# Reshaping an antibody Fv against a glycosyl transferase domain

An aspartate sat in a short loop between two helical stretches, offering its negative charge to an approaching antibody. It belonged to our target, a glycosyl transferase family 28 C-terminal domain-containing protein from Heteroscleromorpha sponges.

The target sequence was: MSKKSVLVVVGTTKFEDLIKAVSEKRFQKLLFSKGYTHLNIQIGHGEYTPANSESGSGREEGLIVDWFRFKPTLASDMTEASLIISHGGSGTIFESLSLRKALIVVINETLMNNHQTELASRLAKDGHLVYTFSKSLYETIETLDPGTLKPYEQGQPSLFADHLDKLMGFNGDKTD

The starting Fv was: VH: EVQLVESGGGLVQPKGSLKLSCAASGFTFSSSLMNWVRQAPGKGLEWVARIVNELNGLVTYYADSVKDRFTISRDDSQSMLYLQMNNLKTEDTAMYYCVRNPFKYWGQGTSVTVSS VL: DIQMTQSPASLSASVGETVTITCRASGNIKNYLAWFQQKQGKSPQLLVYNANILEDGVPSRFSGSGSGTQYSLKINSLQPEDFGSYYCQHYSTLPITFGGGTKLEIK

Nothing here was measured: every structure was modelled, and every effect on binding was a computational judgment of the modelled interface. Numbering ran sequentially along each chain; binder residues carry VH or VL, and unlabelled residues outside the headings belong to the target.

Our aspartate, D145, began in a salt bridge with VH R50. Nearby, CDR-H3 met E142 and T143, CDR-H2 lay against the strand at V130 and Y131, and VL reached P146, S33 and K34. Each step was compared with the reference, the best design up to that point.

## Step 1: VL T93→G

We began in CDR-L3, where VL T93 only grazed G147. With glycine there, predicted affinity increased, and this became the reference.

VL G93 formed a backbone-to-backbone hydrogen bond with G147, probably because shedding a branched side chain let the main chains approach. VL Y32 also gained G147 and VH V59 reached K125, although some VH packing on T148 and E142 was lost.

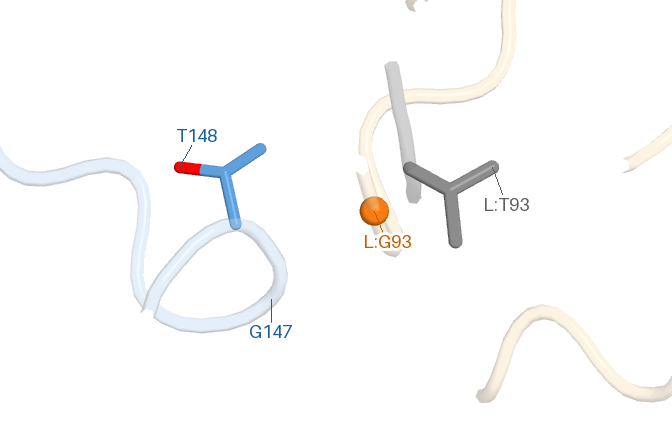
VL T93→G beside G147 and T148, with the old side chain gray, the new one orange and target residues blue. Throughout, dashed lines are the polar contacts of just the one model drawn; the description keeps to bonds found in a majority of the models.

## Step 2: VH L33→I + VL K30→R + VL Y91→S

VH L33 in CDR-H1 now brushed T143, VL K30 in CDR-L1 had no lasting partner, and VL Y91 in CDR-L3 rested on D145. Predicted affinity rose, and all three replacements were carried forward.

VH I33 packed against T143 and hydrogen-bonded to it through its own backbone. VL R30 bonded to the G147 backbone, and VL S91 to D145. A small hydroxyl plausibly suited that carboxylate better than a ring, but no replacement could be credited alone.

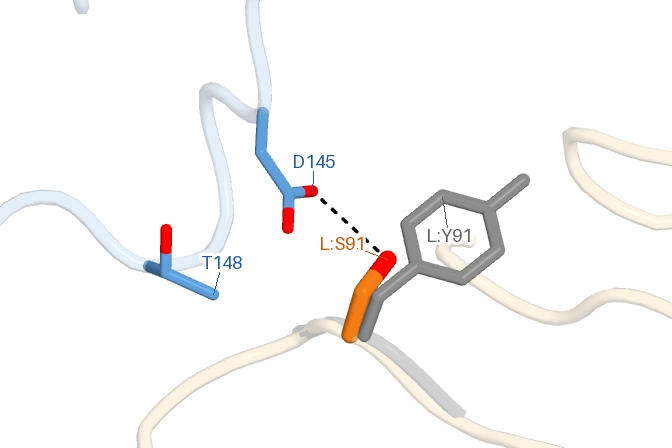
VL Y91→S with D145 and T148.

## Step 3: VH S31→D + VH R50→K + VH L55→D

VH S31 skimmed the helix bearing S136, E139 and T143. In CDR-H2, VH R50 held D145 and T148, while VH L55 covered Y131, T132 and F133. Predicted affinity decreased sharply, so the reference stayed.

No reliable pose emerged. The aspartates may have put negative charge beside E139 and against an aromatic patch, and lysine may have lacked arginine's reach.

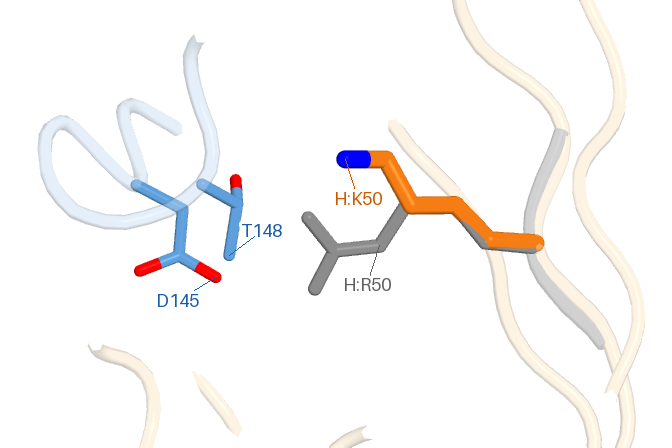
VH R50→K, overlaid on the earlier pose, with D145 and T148.

## Step 4: VL Y32→I

The ring of VL Y32, in CDR-L1, lay across P146 and G147. Replacing it brought a large decrease in predicted affinity, and tyrosine was kept.

Isoleucine hardly reached G147, and both the VL R30 hydrogen bond and VH N56 packing on A124 disappeared. Proline and glycine present a shallow surface, which a flat ring probably covered better than a short, branched chain.

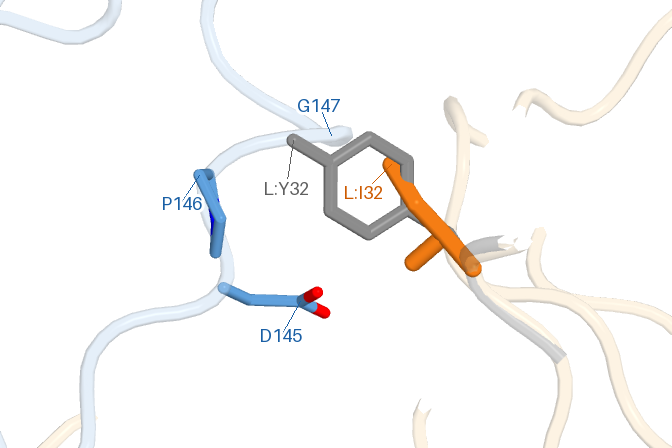
VL Y32→I near D145, P146 and G147.

## Step 5: VH V59→A + VH P102→L + VL S91→G

VH V59 leaned on K125, VH P102 in CDR-H3 sat against T143, and VL S91 bonded to D145. Predicted affinity fell steeply, and the variant was set aside.

Its placement was too uncertain to read contacts. Removing proline may have loosened CDR-H3 while the smaller residues gave up packing and a hydroxyl.

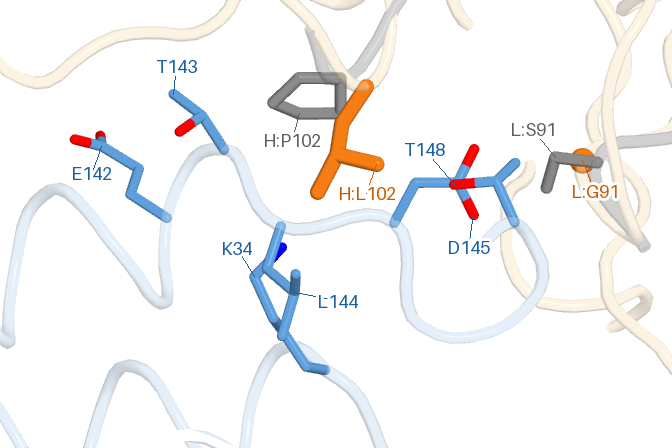
VH P102→L + VL S91→G amid K34, E142, T143, D145 and T148.

## Step 6: VH L55→Y + VL Y49→W + VL I96→L

VH L55 occupied the Y131–F133 patch, framework residue VL Y49 packed on S33 and bonded to its backbone, and VL I96 in CDR-L3 grazed D145. The result was far lower predicted affinity, leaving the reference in place.

The complex could not be modelled with confidence. The larger rings might have crowded their sites, though this combination could not establish that.

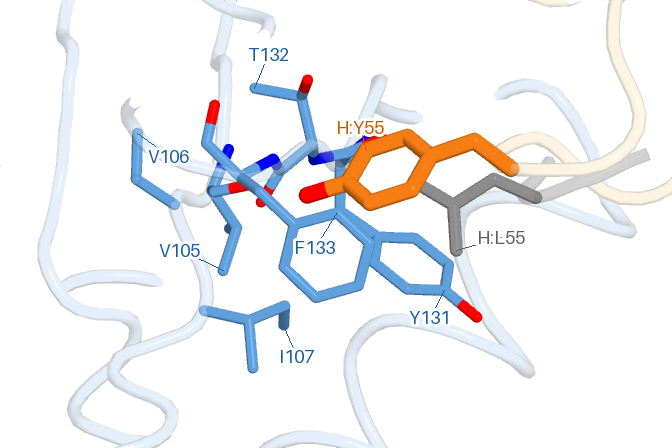
VH L55→Y, overlaid on the earlier pose, near Y131, T132, F133 and V105–I107.

## Step 7: VH N101→H

In CDR-H3, VH N101 hydrogen-bonded with T143 through both its backbone and its side chain. This replacement alone greatly decreased predicted affinity, so asparagine remained.

No dependable pose survived. Histidine can also form hydrogen bonds, but its bulkier ring probably could not reproduce the amide's geometry.

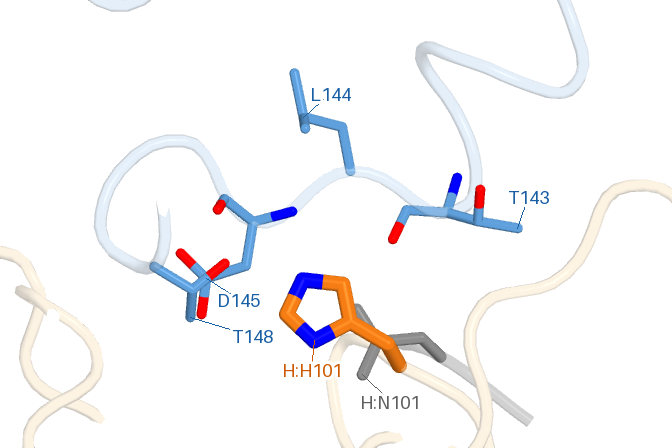
VH N101→H beside T143, L144, D145 and T148.

## Step 8: VH R50→P + VL Y32→H + VL L94→D

VH R50 paired with D145, VL Y32 covered P146 and G147, and VL L94 in CDR-L3 touched T148. Predicted affinity dropped heavily, and none was adopted.

The binding arrangement was unresolved. Proline could not supply the salt bridge, and a new aspartate near D145 may have added repulsion.

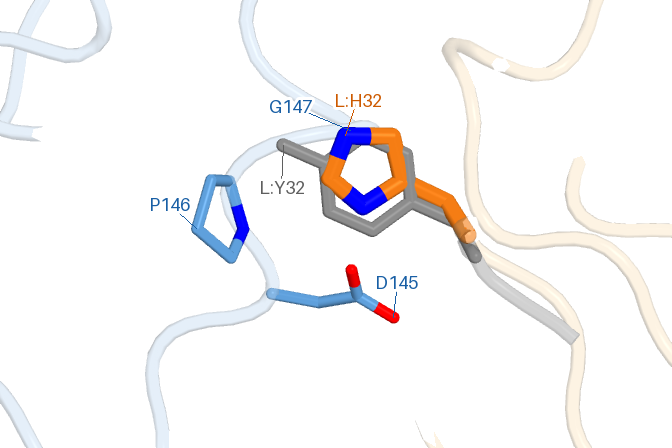
VL Y32→H with D145, P146 and G147.

## Step 9: VL R30→D

Here we reversed the charge of VL R30, which bonded to the G147 backbone. Predicted affinity decreased, and arginine stayed.

Aspartate made no persistent contact. It was shorter, could not donate to a backbone carbonyl, and probably suited this acidic neighborhood poorly.

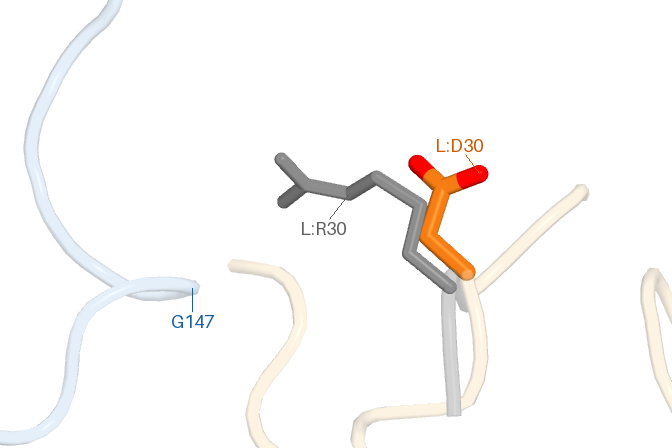
VL R30→D near G147.

## Step 10: VH L55→V + VL Y32→K + VL S91→I

The old residues met Y131–F133, P146–G147 and D145, respectively. A large fall in predicted affinity followed, and the reference held.

Without a trustworthy pose, we could only infer why: valine shortened a hydrophobic contact, lysine removed a flat ring, and isoleucine put branched hydrocarbon beside a carboxylate.

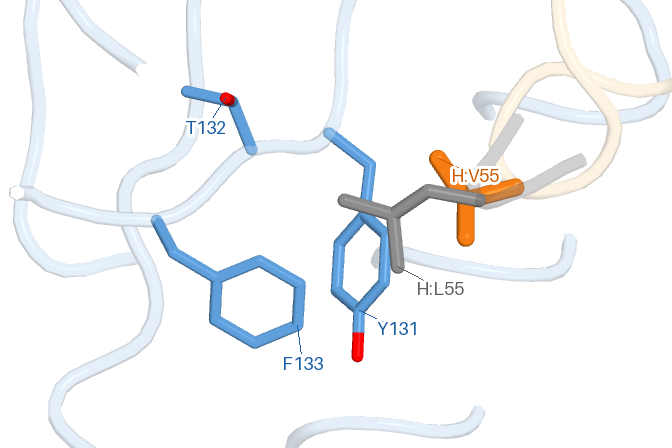
VH L55→V against Y131, T132 and F133.

## Step 11: VH S32→D + VL Y32→W + VL L94→M

VH S32 in CDR-H1 lightly touched T143, VL Y32 lay on P146 and G147, and VL L94 met T148. Predicted affinity was essentially unchanged, so we kept the reference.

VH D32 packed on T143, while tryptophan and methionine preserved their predecessors' contacts, consistent with a large ring suiting P146. D145 exchanged its hydrogen bond to VL S91 for one to VH N101.

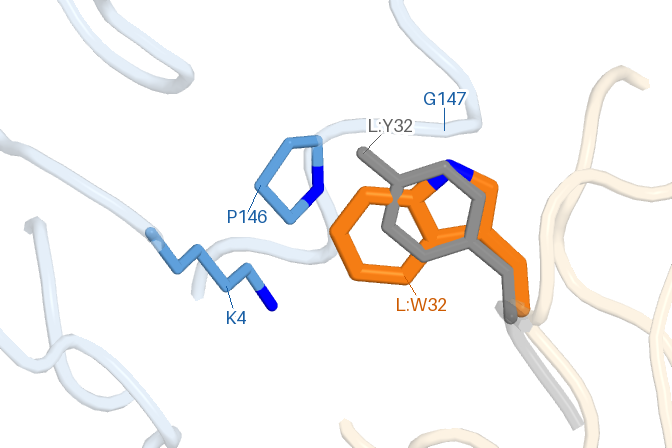
VL Y32→W with K4, P146 and G147.

## Step 12: VL Y49→G + VL S92→D + VL G93→Q

VL Y49 engaged S33; in CDR-L3, VL S92 grazed G147 and VL G93 bonded to its backbone. Predicted affinity held about level, and the reference continued.

VL G49 lost contact, and VL D92 and VL Q93 merely brushed G147 and T148. Several hydrogen bonds vanished, including that of VL R30. Perhaps new ties compensated: VL N50 packed on K34, VL I53 on S33, and VH N101 bonded to D145.

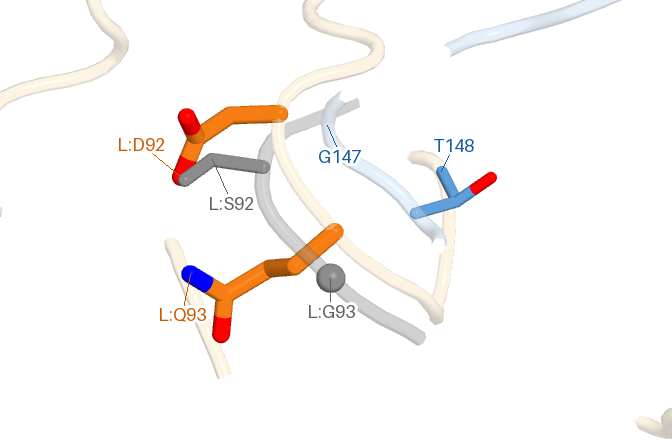
VL S92→D + VL G93→Q beside G147 and T148.

## Step 13: VH S31→L + VL L94→Y + VL I96→L

VH S31 skimmed S136, E139 and T143, VL L94 rested on T148, and VL I96 scarcely met D145. Together, the replacements increased predicted affinity and gave us a new reference.

VH L31 packed on S136 and E139, VL Y94 kept T148, and VL L96 grazed it. VH N101 gained a hydrogen bond to D145, while VL S91 lost its own and VH R50 released T148. Leucine's added coverage of the helix was a plausible contributor, though never isolated.

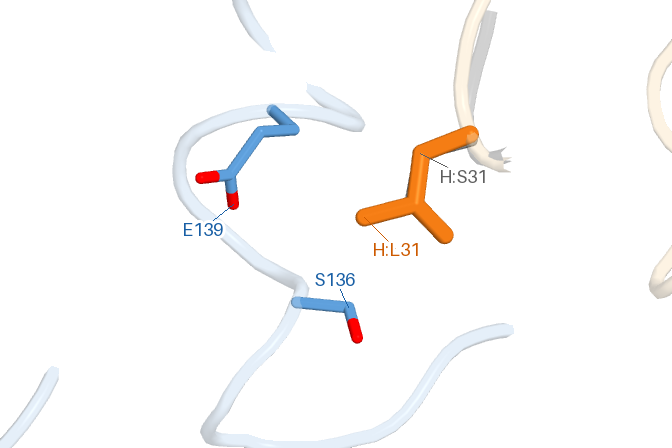
VH S31→L against S136 and E139.

## Step 14: VH N56→V + VH G57→W + VH N101→V

In CDR-H2, VH N56 packed on A124 and V130 and bonded to the Y131 backbone, while VH G57 brushed K125. VH N101 bonded to T143 and D145. Predicted affinity decreased greatly, and the variant was dropped.

VH V56 retained only A124, VH W57 lay on S121 and K125, and VH V101 packed on T143 and D145. The new packing apparently could not replace the asparagines' hydrogen bonds.

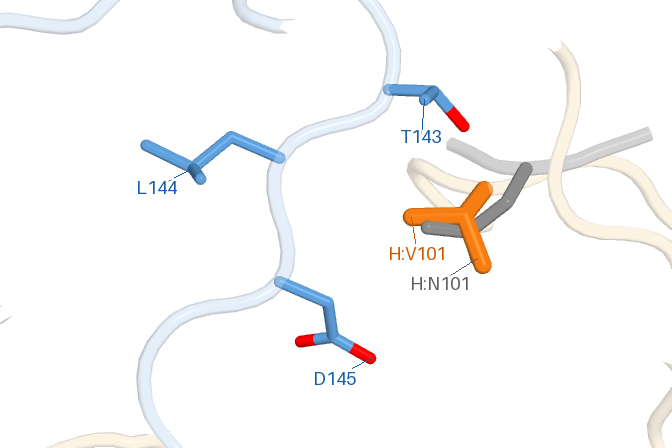
VH N101→V with T143, L144 and D145.

## Step 15: VL S92→G

VL S92 had only a glancing contact with G147. Predicted affinity hardly moved, and serine was retained.

Glycine grazed the same residue, suggesting that this side chain contributed little. The VH N101 bond to D145 disappeared without evident cost.

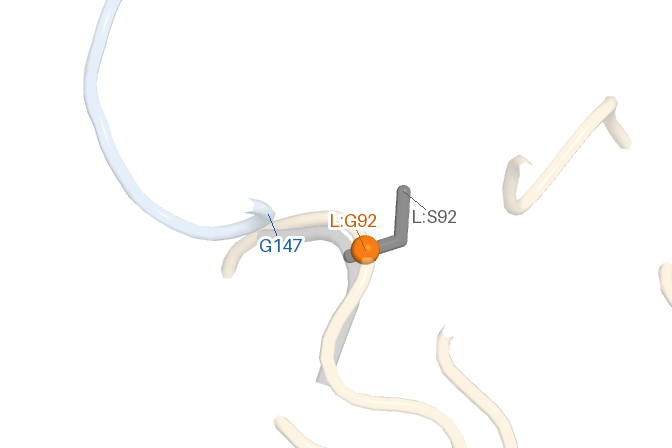
VL S92→G near G147.

## What this target wanted

The best design came from step 13 and carried the replacements of steps 1, 2 and 13. Its modelled interface was confident, and its predicted affinity far exceeded that of the starting Fv.

Its sequence was: VH: EVQLVESGGGLVQPKGSLKLSCAASGFTFSLSIMNWVRQAPGKGLEWVARIVNELNGLVTYYADSVKDRFTISRDDSQSMLYLQMNNLKTEDTAMYYCVRNPFKYWGQGTSVTVSS VL: DIQMTQSPASLSASVGETVTITCRASGNIRNYLAWFQQKQGKSPQLLVYNANILEDGVPSRFSGSGSGTQYSLKINSLQPEDFGSYYCQHSSGYPLTFGGGTKLEIK

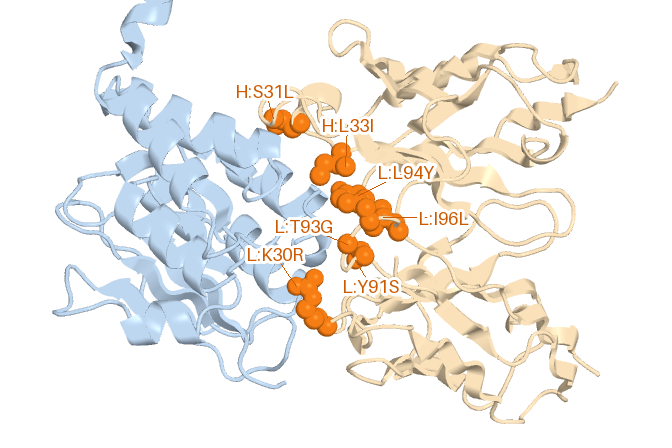
The final complex, with the target pale blue, the binder pale orange and side chains differing from the start as orange spheres.

The predictions favored a binder centered on E142 through T148. Single replacements gave the clearest evidence: a compact amide at VH 101 for T143, a broad aromatic ring at VL 32 over P146 and G147, arginine over aspartate at VL 30, and glycine over threonine at VL 93.

With less direct support, they favored keeping VH R50 and VH R100 opposite D145 and E142, VH N56 at the Y131 backbone, and VH L55 on the aromatic patch. VH L31 and VH I33 along the helix, a small hydroxyl at VL 91 and VL Y94 on T148 arrived only in combinations. VL 49 and VL 92 appeared more forgiving.

Above all, the predictions argued against losing the large ring over P146, putting negative charge at VL 30, or trading the well-placed asparagines for bulkier or purely hydrophobic side chains.